# Mutating a minibinder against a Rhizobium histidine kinase

The target was a histidine kinase from an unclassified Rhizobium, possibly just one domain of it. Its site combined a hydrophobic surface of helices and strands with a mostly acidic rim.

Target sequence: MKRLLIAALAALSFAGFAQAGDIAFPSDAPIAVITFPEPWSAEETETGVQATSPEDAIYLSADVADGKSVDSAVEDAIKFLTDNGVVINADSAKRQDTEINGMPISLIDWSGKDKDGAASIGLAAVVVDEKHILVLTYWGTQGDEDKYDGDVASIIQSIRKAD

Starting 84-residue minibinder: MSEEEKERRIARYYIDVIALYILVLILFEQGEDDEDDEDDEDDEAAEELLEELEEHRKEIKEEDDPDEELLDFVEYIIRMFKRR

A model of the two together, with the target as the first chain:
């Protein structure tokens, strides 16, 4: 189980890559663009993009799904969190519905715990178009995440349709 | 109704159904202590989610040309909820 370490090494194999900046994903047929500020560490994945803040205080990912795969995408996001030792306090759920760049979004936040103490968890769905949905995953360790809350808001607000 | 208006309505249903699905899954994760419990707050939350899902299923079915993938998804979630 070294997927995260391998994923970091895989990001380094993109010659001529690397910007903090705009990532269009998926790379073979982009449907969305997301912008990460320096010094966040971001990399493309098979289904989307994942990133960590400096000091590994916040993990954030976006994964592309459709009507047939969104159940699996949500299940995989939750499994990722539980496999990493995150325990979510279900009673703490706070849901917000809005739009970003013309795309409907529903965003749910929880409090919880991870191996390092108190944690903040978020899951969101974004409808990009009639065929594509993004599942967003947020996981932050409370205390250190406060430094990067503004970055997270900017990253989410940057999500937009690819041209 | 125009195709554009229909697409927007389908997107709103998807967003709401996905959010409800997320909430159901997190609730089930927390409910692993599955002795027959009497916790009224958890039961109330579960029933509210089920009511919203059933209402959405009805609305989706009543469309002139229902989105079958979305209908299949919401019915799957309802079955999962009731199987618990």
């Amino acid at each position: 189980m070294k997927r995260l370490l391998i994923a970091a090494l895989a990001a380094l194999s993109f010659a001529g890559f690397a910007q903090a900046g705009d990532i269009a994903f998926p790379s073979d047929a982009p449907i969305a663009v997301i912008t990460f500020p320096e010094p966040w560490s971001a990399e493309e994945t098979e289904t989307g993009v994942q990133a960590t803040s400096p000091e590994d205080a916040i993990y954030l990912s976006a994964d592309v799904a459709d009507g047939k795969s969104v159940d699996s995408a949500v299940e995989d996001a939750i499994k990722f969190l539980t496999d990493n030792g995150v325990v979510i306090n279900a009673d703490s759920a706070k849901r917000q519905d809005t739009e970003i760049n013309g795309m409907p979004i529903s965003l749910i936040d929880w409090s919880g715990k991870d191996k390092d103490g108190a944690a903040s968890i978020g899951l969101a769905a974004v409808v990009v178009d009639e065929k594509h949905i993004l599942v967003l995953t947020y996981w932050g360790t409370q205390g250190d995440e406060d430094k990067y809350d503004g970055d997270v808001a900017s990253i989410i607000q940057s999500i937009r349709k690819a041209d | 109704m125009s195709e554009e208006e229909k697409e927007r309505r389908i997107a709103r249903y998807y967003i709401d159904v996905i959010a409800l699905y997320i909430l159901v899954l997190i609730l089930f994760e927390q409910g692993e202590d599955d002795e027959d419990d009497e916790d009224d707050e958890d039961d109330e939350a579960a029933e509210e989610l089920l009511e919203e899902l059933e209402e959405h299923r009805k609305e989706i079915k009543e469309e002139d040309d229902p989105d079958e993938e979305l209908l299949d998804f919401v019915e799957y979630i309802i079955r999962m909820f009731k199987r618990r």

The binder's first helix lay across target residues including Val74, Ile78, Trp110 and Val127, while its third helix reached target Val70 and Asp71. All structures were computed, and outcomes reflect predicted interface scores, not measured affinities.

Each variant was built on and compared with the template, meaning the best design so far. Residues belong to the binder unless marked as the target's.

## Variant 1: proline in place of Leu27

This mutation was computed to be strongly unfavorable. Leu27 had only grazed target Ala90, yet the variant could not be placed reliably. Proline lacks a backbone amide hydrogen, so it probably disrupted the first helix.

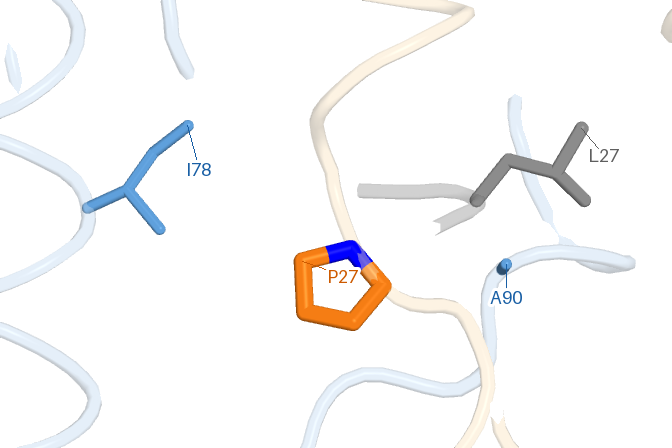
Proline (orange) in place of Leu27 (gray), overlaid on the template's pose near target Ile78 and Ala90 (blue). Dashes in these pictures mark polar contacts in a single prediction; the description keeps to bonds found in a majority of the models.

## Variant 2: methionine in place of Ile18, tyrosine in place of Leu25, isoleucine in place of Glu69

The combination was far inferior by the score. Ile18 had rested against target Val70, Ala125 and Ile133, Leu25 against target Ile78, and Glu69 against target Lys68. No trustworthy complex emerged, and no single mutation could be blamed.

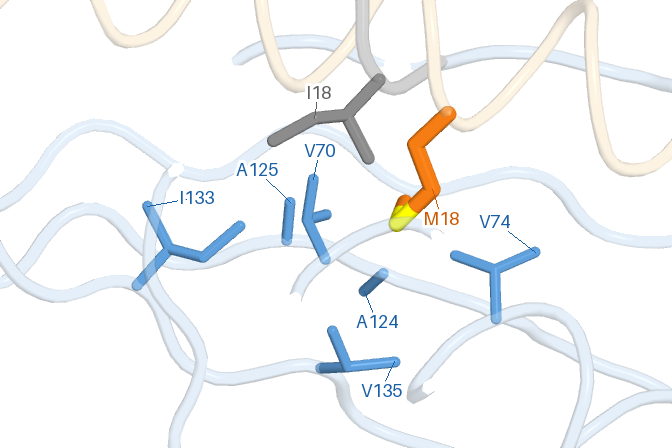
Methionine in place of Ile18, with target Val70, Ala125 and Ile133.

## Variant 3: methionine in place of Leu25, valine in place of Ile26, arginine in place of Gln30

Together these were predicted to strengthen binding, and the variant became the template. Position 25 shifted from target Ile78 to Glu75, while Val26 kept isoleucine's contacts with target Ile78, Ile88, Ala90 and Trp110.

Arg30 traded glutamine's hydrogen bond to the target's Ala90 backbone for a salt bridge with target Asp91, and the unchanged Tyr76 gained a hydrogen bond to target Asp71. A closer match to the acidic rim may have helped, though no mutation was isolated.

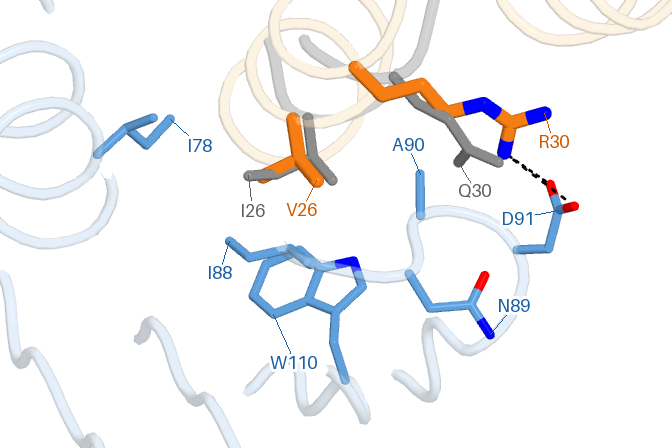
Valine in place of Ile26 and arginine in place of Gln30, with target Ile78, Asp91 and Trp110.

## Variant 4: serine in place of Arg8, glycine in place of Ala19, serine in place of Tyr21

Predicted binding weakened sharply. Arg8 had paired with target Glu99, Ala19 had touched target Arg95, and Tyr21 had lain against target Asp71 and Val74 while hydrogen-bonding to target Glu75. The variant's placement was uncertain, perhaps because shorter side chains gave up these contacts or glycine loosened the helix.

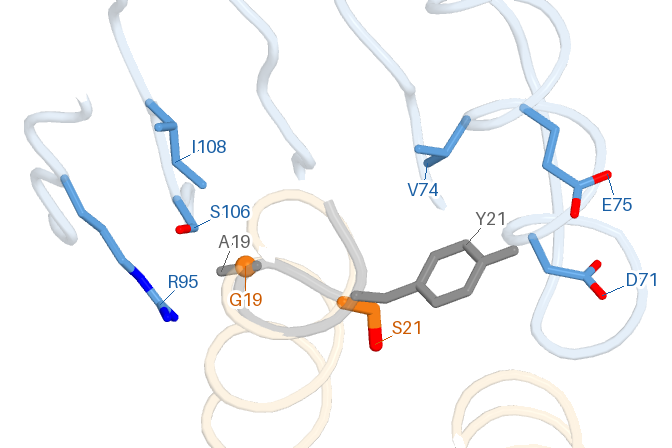
Glycine in place of Ala19 and serine in place of Tyr21, with target Val74, Glu75 and Arg95.

## Variant 5: alanine in place of Ile15

Alanine was computed to be favorable and was carried forward. Isoleucine had spanned the target's Pro104 to Ser106 and Ala125 to Val127 segments. Alanine still touched target Pro104 and made a backbone hydrogen bond to target Ser106.

Nearby, Ala11 and Arg12 gained contact with target Pro104, and Arg12 hydrogen-bonded to the target's Thr98 backbone. The smaller side chain probably let the helix settle so that its neighbors could engage.

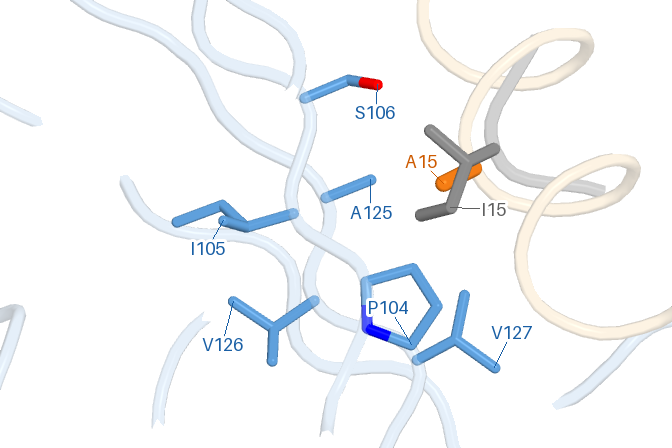
Alanine in place of Ile15, with target Pro104, Ser106 and Val127.

## Variant 6: serine in place of Glu7, histidine in place of Ala15, leucine in place of Met25

This set was predicted to diminish binding greatly. Glu7 had lacked a steady partner, Ala15 had sat against target Pro104, and Met25 against target Glu75. Histidine may have been too bulky, but there was no dependable model to confirm it.

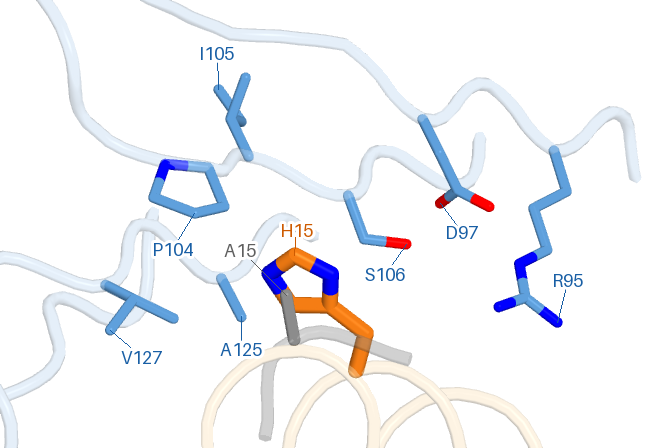
Histidine in place of Ala15, with target Pro104, Ser106 and Val127.

## Variant 7: glycine in place of Ala15

By the score, glycine was far inferior. It removed the methyl group that had met target Pro104 and left the binding geometry unresolved. Alanine probably supplied both a compact contact and helix stability.

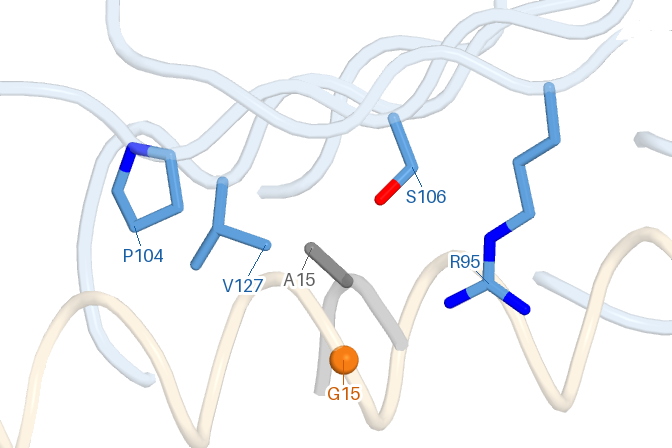
Glycine in place of Ala15, overlaid on the template's pose near target Pro104 and Ser106.

## Variant 8: glutamine in place of Ala15, phenylalanine in place of Tyr21, methionine in place of Val26

The trio was computed to be highly unfavorable. Gln15 added contacts with target Asp97 and Ile105, but Arg12 lost its hold on target Thr98, Pro104 and Ser106. Phe21 kept the ring contacts without the hydrogen bond to target Glu75, and Met26 exchanged target Ala90 for Leu123. The losses apparently outweighed the gains.

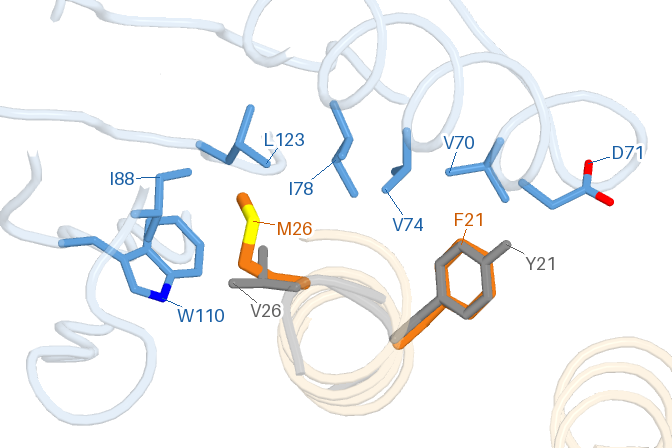
Methionine in place of Val26 and phenylalanine in place of Tyr21, with target Val74, Trp110 and Leu123.

## Variant 9: asparagine in place of Tyr21

On its own, asparagine was predicted to weaken binding severely. The complex could not be modelled with confidence. Although polar, asparagine was probably too short to cover target Val74 and reach target Glu75 as tyrosine had.

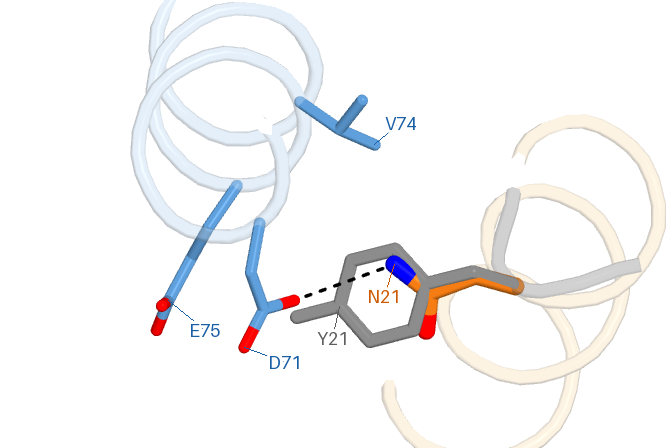
Asparagine in place of Tyr21, with target Asp71, Val74 and Glu75.

## Variant 10: isoleucine in place of Tyr21, arginine in place of Glu29

The score rated this pair far inferior, and no reliable arrangement emerged. Isoleucine lacked the ring and hydroxyl that had met target Asp71, Val74 and Glu75. Glu29 had leaned on target Ile78 and Thr82, so its replacement may also have mattered.

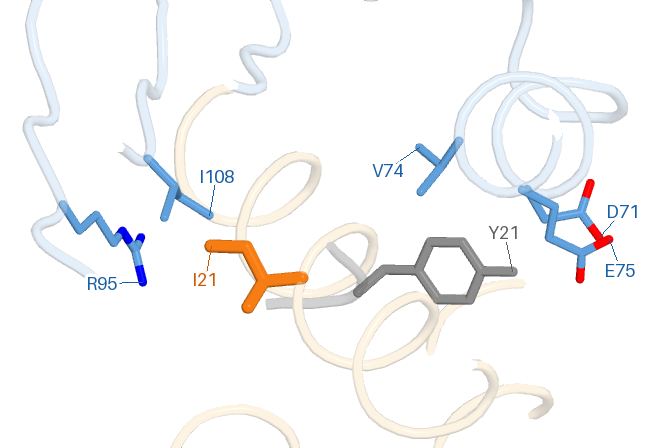
Isoleucine in place of Tyr21, overlaid on the template's pose near target Asp71, Val74 and Glu75.

## Variant 11: alanine in place of Asp16

Predicted binding diminished steeply. Asp16 had formed a salt bridge with target Arg95 while sitting near the like-charged target Asp97. With alanine the binder had no clear placement, suggesting that the attraction had been worth more than the repulsion cost.

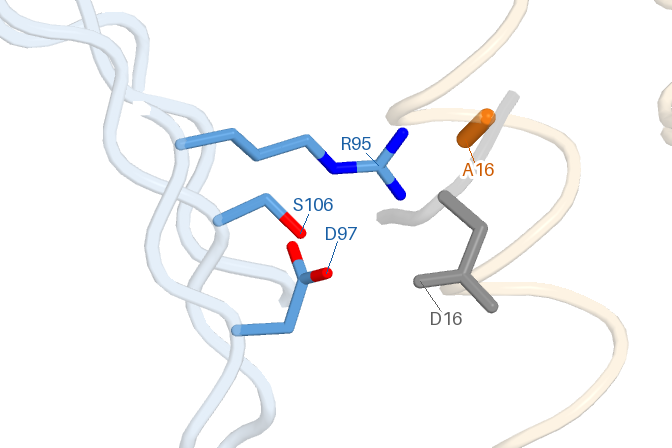
Alanine in place of Asp16, overlaid on the template's pose near target Arg95 and Asp97.

## Variant 12: glutamate in place of Asp16, tyrosine in place of Phe73, arginine in place of Tyr76

These mutations were computed to be about neutral and were not kept. Glu16 lost the salt bridge to target Arg95 and stayed near target Asp97. Tyr73 retained contact with target Val70 and added a hydrogen bond to target Asp71, where Arg76 replaced a hydrogen bond with a salt bridge. Gains and losses may have cancelled.

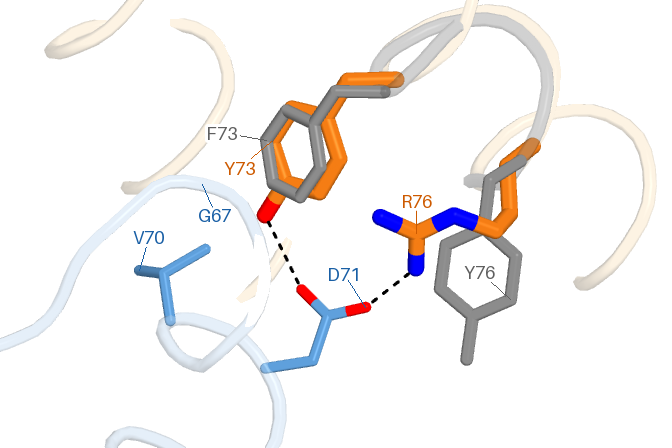
Tyrosine in place of Phe73 and arginine in place of Tyr76, with target Val70 and Asp71.

## Variant 13: phenylalanine in place of Ile18, valine in place of Leu23

The pair was predicted to weaken binding greatly and gave no convincing complex. Phenylalanine may have crowded isoleucine's spot among target Val70, Ala125 and Ile133, or valine may have fallen short of leucine's partner, target Ile108.

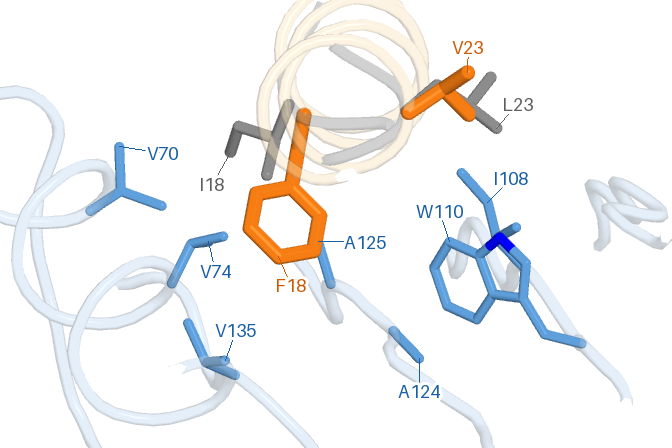
Phenylalanine in place of Ile18 and valine in place of Leu23, with target Val70, Ile108 and Ala125.

## Variant 14: leucine in place of Arg8, isoleucine in place of Ala11

The computed effect was very unfavorable. Arg8 had only brushed target Glu99, whereas Ala11 had nestled against target Pro104 and Val127. Isoleucine branches close to the backbone and may have fitted poorly, but the model was too uncertain to tell.

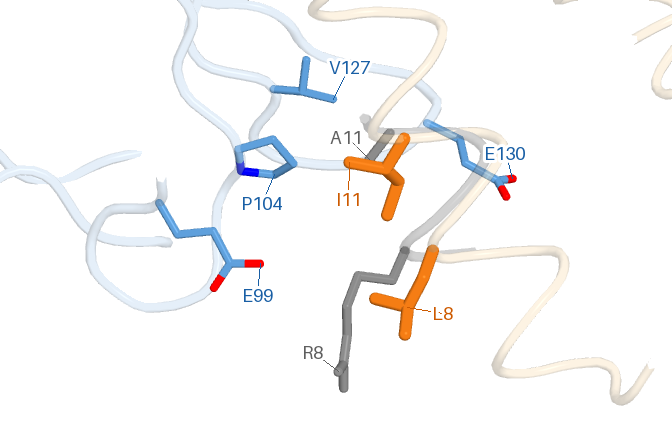
Isoleucine in place of Ala11 and leucine in place of Arg8, with target Glu99, Pro104 and Val127.

## Variant 15: tryptophan in place of Leu20, leucine in place of Tyr21, arginine in place of Glu52

This variant was inferior by the score. Trp20, like leucine, merely skimmed target Arg95, and Arg52 gave up glutamate's salt bridge to that residue. Leu21 still met target Asp71 but lost target Val74 and Glu75. A new contact between Tyr14 and target Glu130 apparently did not compensate.

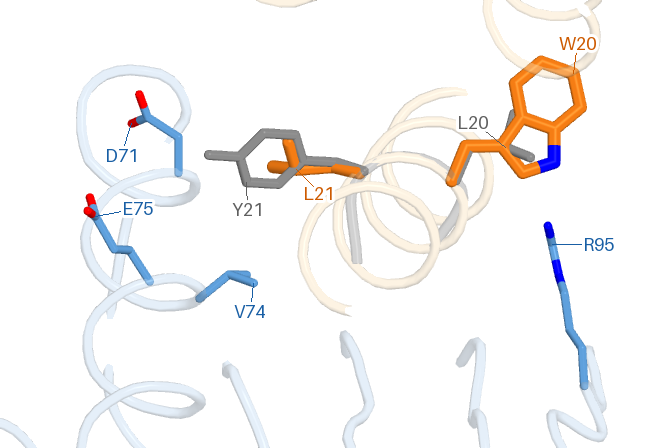
Leucine in place of Tyr21 and tryptophan in place of Leu20, with target Asp71, Glu75 and Arg95.

## Variant 16: methionine in place of Ala11, lysine in place of Met80

These mutations were predicted to boost binding, and both entered the template. Met11 kept alanine's contacts with target Pro104 and Val127 and extended to target Asp129. Met80 had had no steady partner, but Lys80 formed salt bridges with target Asp71 and Glu75. Flexible reach, complementary charge or both could explain the gain, which came despite Arg30 losing contact with target Ala90.

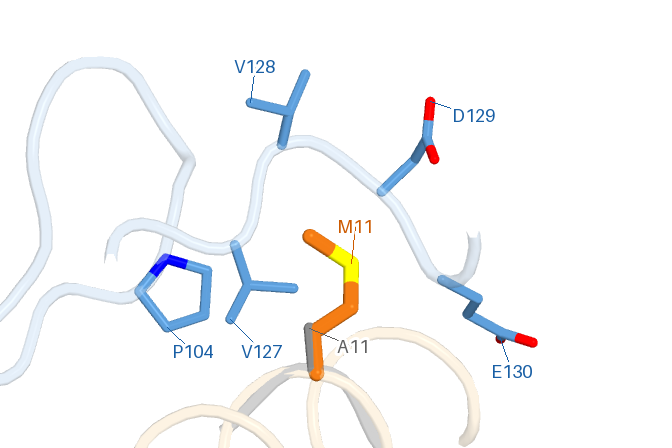
Methionine in place of Ala11, with target Pro104, Val127 and Asp129.

## Variant 17: asparagine in place of Asp67

Predicted binding was essentially unchanged, so the template stood. Asp67, in a loop, had sat near the like-charged target Glu130, which asparagine touched only lightly. Any repulsion there was probably minor.

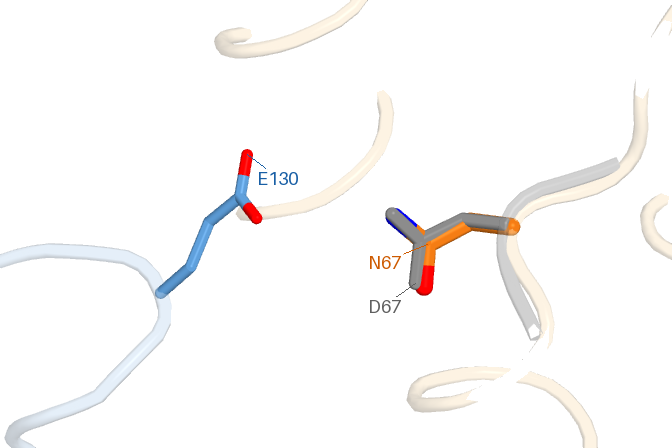
Asparagine in place of Asp67, with target Glu130.

## The resulting design

The best design overall was variant 16, carrying Met11, Ala15, Met25, Val26, Arg30 and Lys80. It was far superior to the start by the score, with a confidently predicted interface.

Final sequence: MSEEEKERRIMRYYADVIALYILVMVLFERGEDDEDDEDDEDDEAAEELLEELEEHRKEIKEEDDPDEELLDFVEYIIRKFKRR

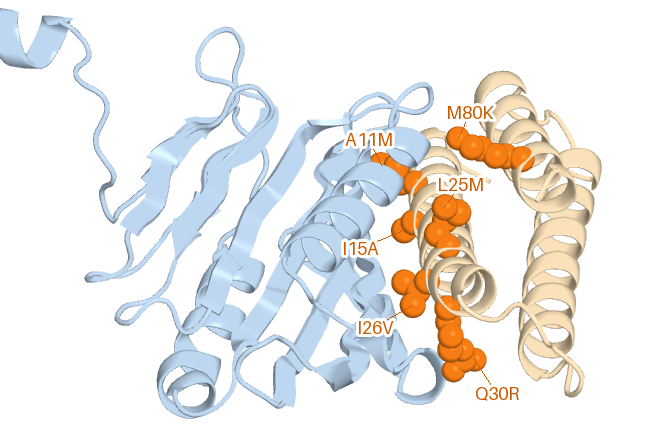
The final complex, with the target pale blue, the binder pale orange and side chains differing from the start as orange spheres.

## What this target wants from a binder

The predictions favored an intact first helix laying Ile18, Ile22, Leu23 and Val26 on the target's hydrophobic surface. Single mutations gave the clearest preferences: alanine over isoleucine or glycine at 15, aspartate over alanine at 16 opposite target Arg95, and tyrosine over asparagine at 21 beside target Val74 and Glu75. Every variant that replaced Tyr21 was inferior by the score.

Around the rim, the predictions favored methionines at 11 and 25 and positive charges at 30 and 80 facing the target's acidic residues, although these were tested only in combinations. Arg12 and Tyr76 supplied further modelled polar contacts.

They disfavored proline or glycine at the first-helix positions tried and, less certainly because other mutations came along, larger polar residues at 15, isoleucine at 11, and methionine or phenylalanine at 18.